# Mutating a nanobody against a DUF3764 protein

The target was a DUF3764 domain-containing protein from an unclassified Synechococcus.

Target sequence: MLTHIVTFDLAVPYSQWLEGFDAHAAKRTEFGITTVFRGKAADADDKVCVILQAEPGVLERFMEASAEAMKDAGHKPETTQVKVYTA

Starting nanobody, numbered sequentially along the chain: QVQLVETGGGLVQTGGSLRLSCKASGRTSSILARGWFRQAPGKERDFVAKILKWASDTTYADSVKGRFTISRDNASNMVYLLMNNLKPEDTAVYYCAAKTWLYAGPDDDLKGLYWGQGTQVTVSS

Modelled complex:
Amino acid sequence: MLTHIVTFDLAVPYSQWLEGFDAHAAKRTEFGITTVFRGKAADADDKVCVILQAEPGVLERFMEASAEAMKDAGHKPETTQVKVYTA
Amino acid sequence: QVQLVETGGGLVQTGGSLRLSCKASGRTSSILARGWFRQAPGKERDFVAKILKWASDTTYADSVKGRFTISRDNASNMVYLLMNNLKPEDTAVYYCAAKTWLYAGPDDDLKGLYWGQGTQVTVSS
């Protein structure tokens, strides 16, 4: 089980991004991804953090399967950082 | 930004071996997968091999399966391609690639995939 701390900036309003993220909750569960946290920076509406737990390789497979749907999610991909932890 | 630099190309005879190396630098924390592609003169860039950053999963093109081996060292941000039993048809410019998050704004067709400048591999008869 890996914990992924993912941060990125938005090109759209947070509420728009959030609606799209939450709309994919069933797909994440189907892949075995647990959403531990999703939110924005306390002092900025355009900075997001999500914390996801999944077995090795699962998040990558989810990203590949969801690539087309994610094109319109509104994040700035060049700003993305991922830190990975294990217990 | 992720920067990729390939090394290890060269001239080798049929049946020979080469090991390509690729170092990633910059914002490497967003990388999900590393890979190799190749482009022969007059042809499109073709997939060769891929390895996941946080899993042992590997994928190979049918034309190289059993002859090429991809591996990685996350601590040094290196990925390698060991090429054995080389054939003249393996002659190409080999490009290292890194796939990051595919999430993008309206202009996303080139984002999430980074390329090196390429290294020439020439296999002589």
């Amino acid at each position: 089980m890996l914990t992924h701390i993912v941060t990125f900036d938005l090109a759209v309003p947070y509420s728009q991004w959030l609606e799209g993220f939450d709309a994919h909750a069933a797909k994440r569960t189907e892949f075995g991804i647990t959403t531990v946290f999703r939110g924005k920076a306390a002092d900025a509406d355009d900075k997001v953090c999500v914390i996801l737990q999944a077995e090795p390789g699962v998040l990558e497979r989810f990203m590949e399967a969801s690539a087309e749907a994610m094109k319109d999610a509104g994040h700035k991909p060049e700003t993305t950082q991922v830190k990975v932890y294990t217990a | 930004q992720v920067q990729l630099v390939e090394t290890g190309g060269g001239l080798v005879q049929t049946g020979g071996s080469l090991r390509l190396s690729c170092k990633a630098s910059g914002r490497t924390s967003s990388i999900l997968a590393r890979g190799w592609f190749r482009q022969a003169p007059g042809k499109e860039r073709d997939f060769v091999a891929k390895i996941l950053k946080w899993a042992s999963d590997t994928t190979y093109a049918d034309s190289v399966k059993g002859r090429f081996t991809i591996s990685r060292d996350n601590a040094s941000n290196m990925v390698y391609l060991l090429m054995n039993n080389l054939k003249p048809e393996d002659t190409a410019v080999y490009y290292c690639a890194a796939k990051t998050w595919l999430y993008a704004g309206p202009d996303d067709d080139l984002k999430g995939l980074y390329w090196g400048q390429g290294t020439q591999v020439t296999v002589s008869s």

Every structure and effect described here came from computational prediction rather than measurement.

## CDR1 and the middle of CDR3

The first round tried Ser30→Arg in the binder's CDR1, which was predicted to weaken binding. The small serine had rested against the target's Thr80, whereas the arginine variant could not be placed on the target with confidence. A long, charged side chain may be hard to fit there, but there were no reliable new contacts to check that against.

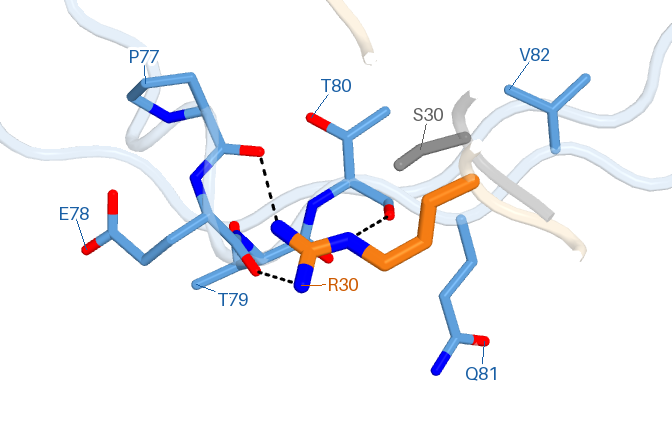
Ser30→Arg near the target's Thr80, Gln81 and Val82, with the old side chain in gray, the new one in orange and target residues in blue. These views use one predicted model apiece and draw its polar contacts as dashes; the discussion ignores those that don't recur across predictions.

Next came Tyr103→Ser in CDR3, probably a neutral change according to the prediction. The tyrosine had lain against the target's Met70, while the serine only brushed Pro77. Meanwhile, the binder's Trp101 reached the target's His4 and its Leu102 reached Phe8, perhaps making up for the missing ring. The starting design remained the incumbent, meaning the best design so far.

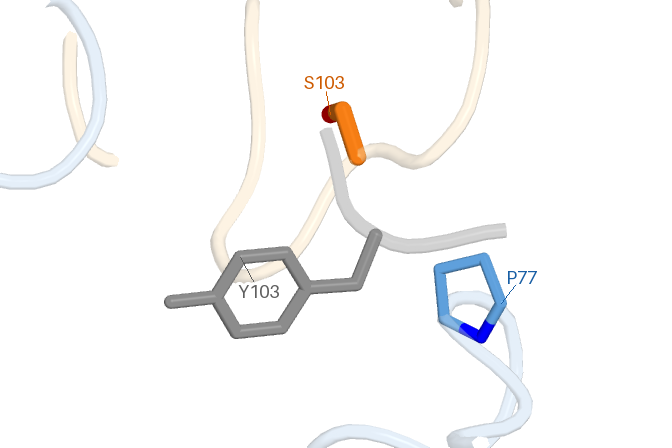
Tyr103→Ser beside the target's Pro77, with the old binder laid onto the new pose.

Next to the incumbent, the Leu102→Phe variant was predicted to bind better. This CDR3 leucine had only grazed the target's Met63 and His75. Phenylalanine settled among Val6, Phe8, Met63, Met70, His75, Pro77 and Thr80, a largely hydrophobic pocket bordered by strand, helix and loop. The broad, nonpolar ring probably filled space that leucine had left empty, and this variant became the incumbent.

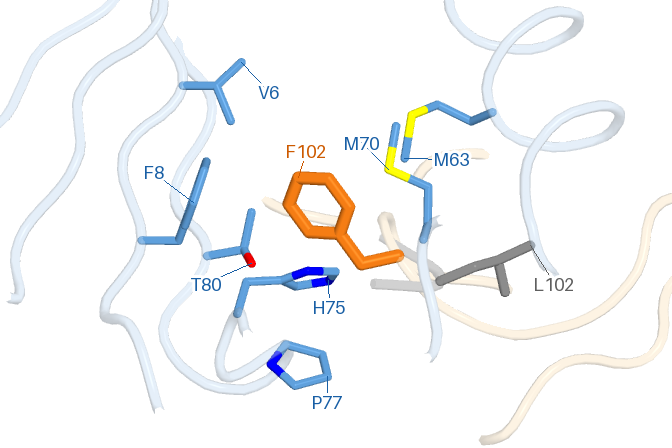
Leu102→Phe among the target's Val6, Phe8, Met63, Met70, His75, Pro77 and Thr80.

On that background, Tyr103→Arg seemed to favor complex formation strongly in the prediction. Tyrosine by now lay against the target's Pro77, and arginine did the same, so that contact alone did not explain the gain. The differences appeared elsewhere: the binder's Lys99 formed a salt bridge with the target's Glu64, Trp101 reached the target's Leu52, and Ala104 met its Met63. Arginine may have helped the whole loop seat differently. It was carried forward with Phe102.

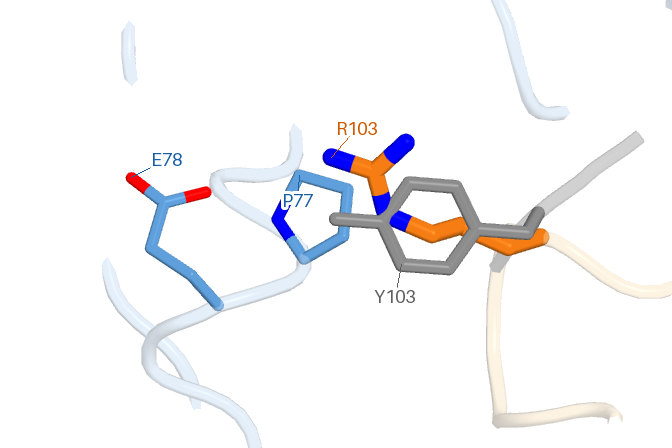
Tyr103→Arg next to the target's Pro77 and Glu78.

Further along CDR3, Gly105→Pro was predicted to disfavor binding and was dropped. Both residues made only glancing contact with Glu64 and Ala67 on the target's helix, but with proline present, the binder's Arg103 came away from Pro77. Proline restricts the backbone far more than glycine does, so it may have bent the loop out of a useful shape.

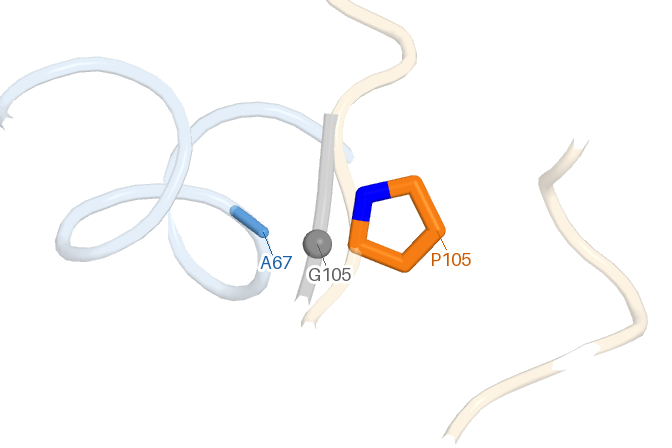
Gly105→Pro near the target's Ala67.

## CDR2 and the target's helix

For the binder carrying Lys50→Phe, predicted association was far poorer than for the incumbent. This CDR2 lysine had formed a salt bridge with the target's Glu64, and without it no dependable binding geometry emerged. An uncharged aromatic ring is a poor partner for a carboxylate, so the lost charge pair was a likely cause, though added bulk could also have mattered.

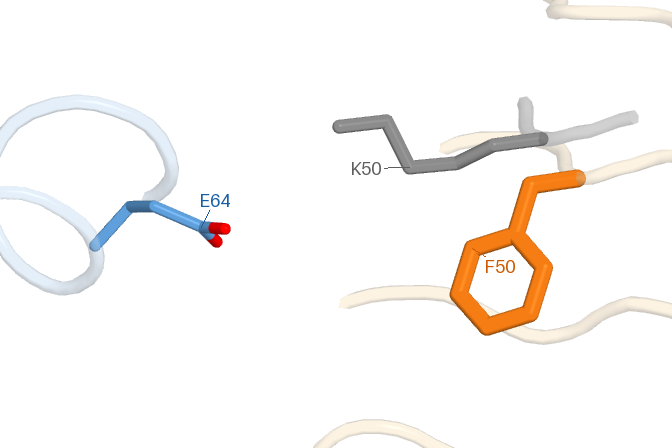
Lys50→Phe opposite the target's Glu64.

Leu52→Arg, also in CDR2, was expected to weaken binding sharply. The binder's leucine had packed against the target's Glu60, and the arginine variant left the arrangement of the complex uncertain. A positive charge beside a glutamate can look attractive, but this spot may need compact nonpolar packing, and the target's neighboring Arg61 could have repelled the newcomer. Neither CDR2 mutation was kept.

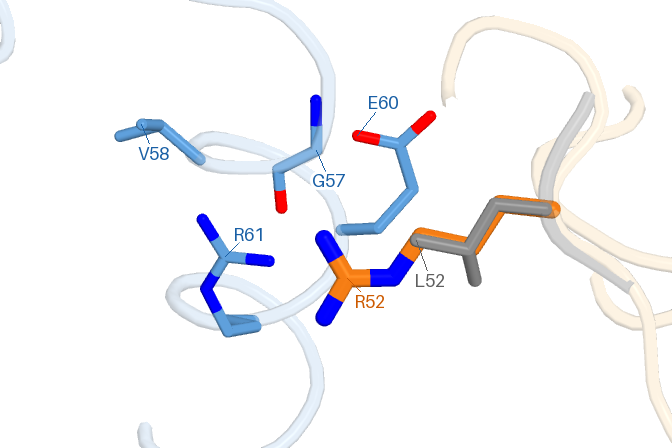
Leu52→Arg near the target's Gly57, Glu60 and Arg61, with the variant laid onto the earlier design's pose.

## CDR3 around Met63 and Pro77

With Ala104→Leu, the prediction was for a much worse binder. Alanine had tucked against the target's Met63, but leucine ended up on Pro77, which the binder's Arg103 no longer packed against. The binder's Ser30 also left Thr80, and Trp101 left the target's Leu52. Such scattered losses suggested that the larger side chain did not fit and shifted the binder. Alanine stayed.

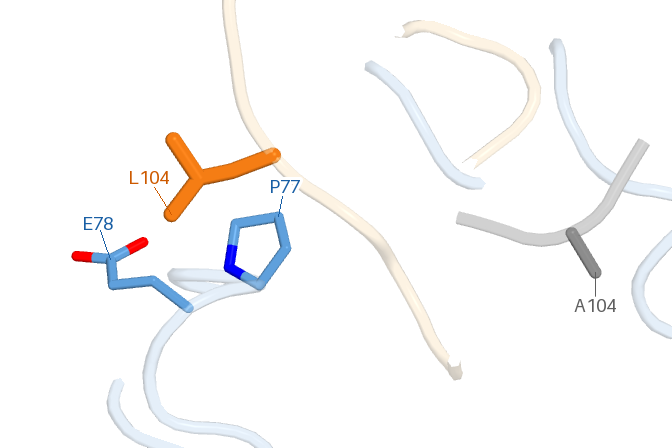
Ala104→Leu near the target's Pro77 and Glu78, with the old binder laid onto the new pose.

The Phe102→Leu variant, which restored the original residue while keeping Arg103, was predicted to bind far worse than the incumbent. Leucine still reached much of the pocket but missed the target's Pro77. Its binder neighbors loosened too: Trp101 lost Thr80, Arg103 lost Pro77 and Ala104 lost Met63. The ring apparently supported the surrounding loop as well as filling the pocket, and it was retained.

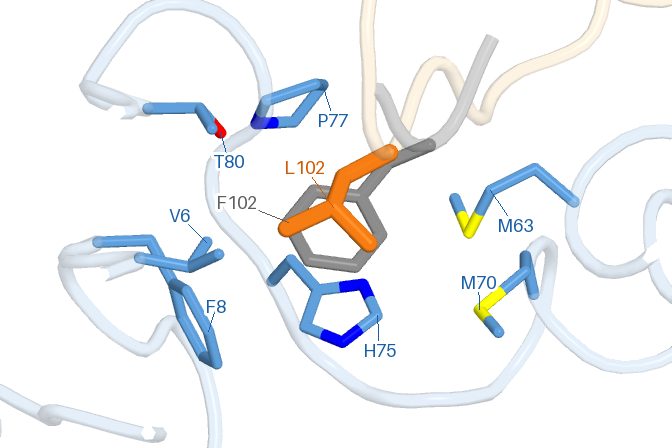
Phe102→Leu among the target's Val6, Phe8, Met63, Met70, His75, Pro77 and Thr80.

## CDR1 between helix and strand

Relative to the incumbent, Leu32→Lys appeared to disfavor the modelled complex heavily. This CDR1 leucine had packed against the target's Glu60 and Met63, while lysine only skimmed Glu60. The binder's Trp101 gained contact with Glu60, but Ser29 lost its hydrogen bond to Val82, Ser30 left Thr80, and Lys50 lost its salt bridge with Glu64. Replacing a hydrophobic support with a charge probably unsettled this part of the interface, so leucine stayed.

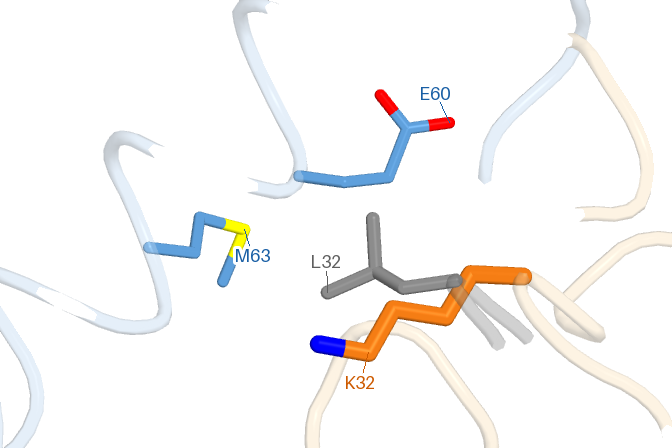
Leu32→Lys beside the target's Glu60 and Met63.

Ser29→Lys, earlier in the same loop, was predicted to disfavor binding strongly and was also set aside. Serine had nestled against the target's Val82, in a strand, and hydrogen-bonded to its backbone. Lysine kept only a faint contact with that valine. A short polar side chain can meet a strand backbone at close range, which the long, flexible lysine seemed unable to do here.

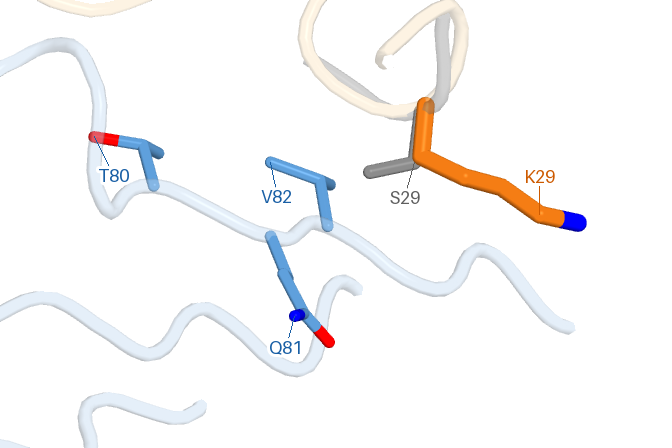
Ser29→Lys alongside the target's Thr80, Gln81 and Val82.

## The Phe8 pocket and the CDR2 turn

For the binder carrying Phe102→Tyr, association was predicted to fall far short of the incumbent's. Tyrosine lost the target's Phe8, Met63 and Met70, lying instead against His75, Pro77, Glu78 and Thr80. The binder's Trp101 also left the target's Leu52, and Arg103 left Pro77. The added hydroxyl would be costly to bury without a partner and also lengthens the side chain, either of which could have kept it out of the pocket. Phenylalanine remained.

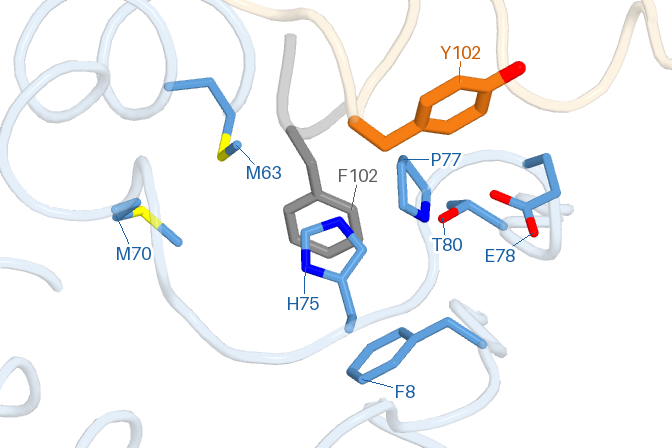
Phe102→Tyr with the target's Phe8, Met63, Met70, His75, Pro77, Glu78 and Thr80.

Ala55→Gly in CDR2 was expected to strengthen binding. Alanine had rested on the target's Pro56, and glycine made only light contact with Pro56 and Gly57. The binder's adjacent Trp54, however, gained packing against the target's Leu2, Pro56 and Glu60. Removing the methyl group may have given the tryptophan room or freed the turn to bring it closer. Although Trp101 lost the target's Leu52 and Ala104 lost Met63, this variant became the incumbent, with Gly55 joining Phe102 and Arg103.

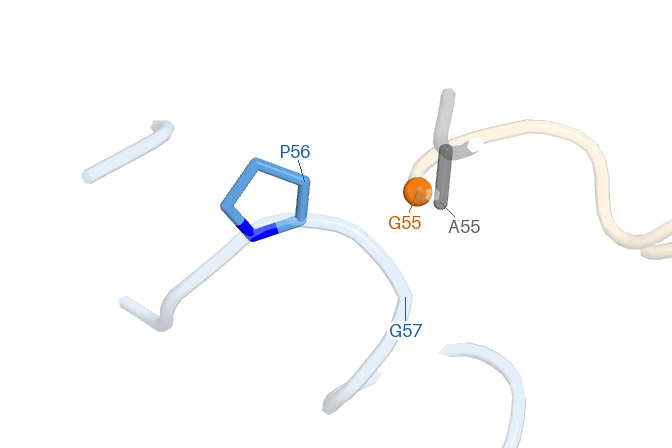
Ala55→Gly beside the target's Pro56 and Gly57.

Back in CDR3, Phe102→Trp gave what was probably a much worse binder, judging by the prediction. Where phenylalanine had reached the target's Phe8, Met63 and Met70, tryptophan touched only Pro77 and Glu78 in the bordering stretch. The double ring was presumably too large to enter, so its extra surface went unused. The incumbent stood.

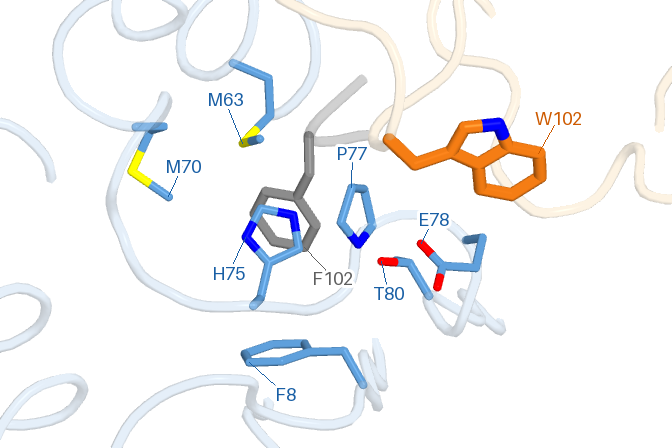
Phe102→Trp with the target's Phe8, Met63, Met70, His75, Pro77, Glu78 and Thr80.

Phe102→Leu, now tried with Gly55 in place, was predicted to bind far worse than the incumbent. This time leucine kept the target's Pro77 and made a backbone hydrogen bond to His75, but it missed Met70. The binder's Lys99 lost its salt bridge with Glu64, and Trp101 left Thr80. Even moving the binder's Asp107 away from the like-charged Glu64 did not compensate. Leucine again seemed too small to fill the pocket and was not kept.

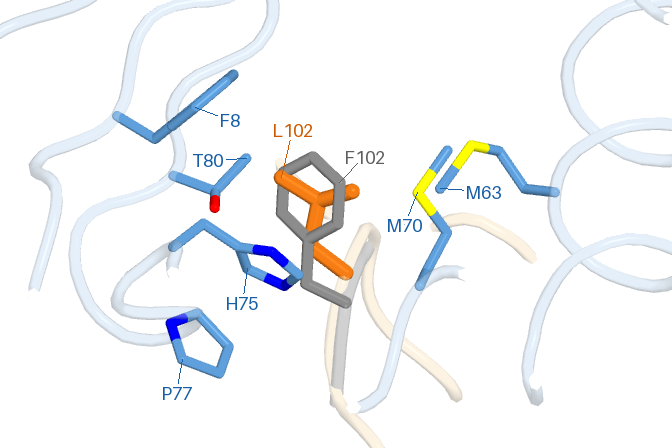
Phe102→Leu among the target's Phe8, Met63, Met70, His75, Pro77 and Thr80.

## Side chains near Glu64, Pro77 and Val82

Relative to the incumbent, Asp107→Arg in CDR3 seemed to leave predicted complex formation about the same. Aspartate had sat close to the target's Glu64, negative charge beside negative charge. Arginine packed against that glutamate without forming a salt bridge. With the binder's Lys50 and Lys99 already paired to Glu64, another positive charge may have had little to add. The incumbent kept its aspartate.

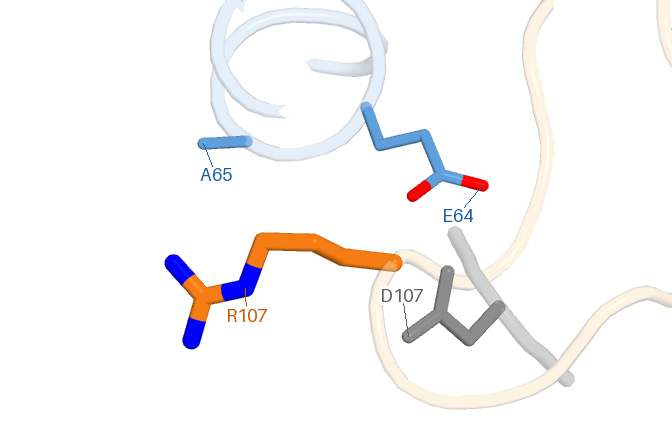
Asp107→Arg near the target's Glu64 and Ala65.

Arg103→Leu in CDR3 was predicted to disfavor binding. Arginine had lain against the target's Pro77, whereas leucine found no lasting contact. The binder's Trp101 also lost Thr80, and Asp107 moved away from Glu64. Tyrosine had touched Pro77 too, so reach alone could not explain arginine's advantage; its charge, near the target's Glu78, may have contributed, although no salt bridge appeared. Arginine was retained.

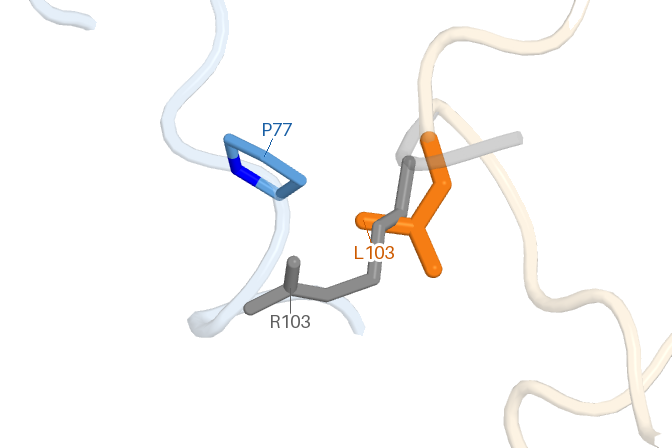
Arg103→Leu beside the target's Pro77.

For the binder carrying Ser29→Arg in CDR1, predicted association was weaker than for the incumbent. Arginine gave up serine's hydrogen bond to the backbone of the target's Val82 and only grazed Val82 and Lys83. The binder's Arg27 gained a hydrogen bond to the backbone of Thr80, but Ser30 lost its packing there. As with lysine, a long basic side chain seemed a poor substitute for serine, and the mutation was dropped.

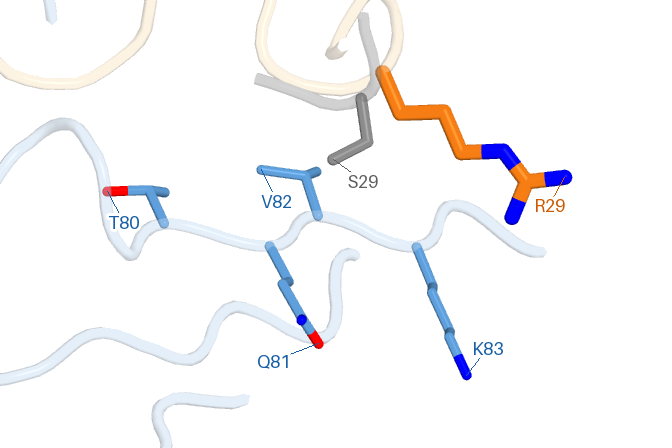
Ser29→Arg alongside the target's Thr80, Gln81, Val82 and Lys83.

## The interface as a whole

The best design carried Ala55→Gly, Leu102→Phe and Tyr103→Arg. It was predicted to bind far better than the starting nanobody, with a confidently modelled interface.

Final sequence: QVQLVETGGGLVQTGGSLRLSCKASGRTSSILARGWFRQAPGKERDFVAKILKWGSDTTYADSVKGRFTISRDNASNMVYLLMNNLKPEDTAVYYCAAKTWFRAGPDDDLKGLYWGQGTQVTVSS

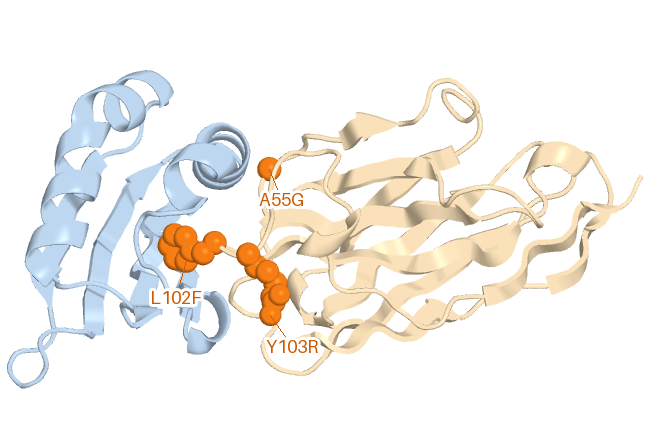
The whole final complex, with the target in pale blue, the binder in pale orange and the side chains that differ from the start as orange spheres.

The predictions favored a hydrophobic center built on CDR3. Binder position 102 wanted phenylalanine to fill the pocket around the target's Phe8, Met63 and Met70; leucine appeared too small, and tyrosine and tryptophan stayed at the edge. Beside it, Trp101 covered the target's Val6, Leu59, Met63, Thr80 and Val82, though it was never itself mutated. Arginine was preferred at 103, against Pro77, followed by small residues at 104 and 105.

Along the target's helix, the modelled interface paired the binder's Lys50 and Lys99 with Glu64 and its Asp57 with Arg61, while the leucines at binder positions 32 and 52 packed against Glu60. Glycine was favored at 55, apparently letting Trp54 lie more fully on the target. In CDR1, the predictions preferred serines at 29 and 30, close against the target's Val82 and Thr80.

The mutations to avoid, by these predictions, were long basic side chains at binder positions 29, 30, 32 and 52, an aromatic ring in place of Lys50, leucine at 103 or 104, and proline at 105. A nearby glutamate on the target was not reason enough to add a positive charge: the predictions favored side chains that fitted the space and left their neighbors well seated.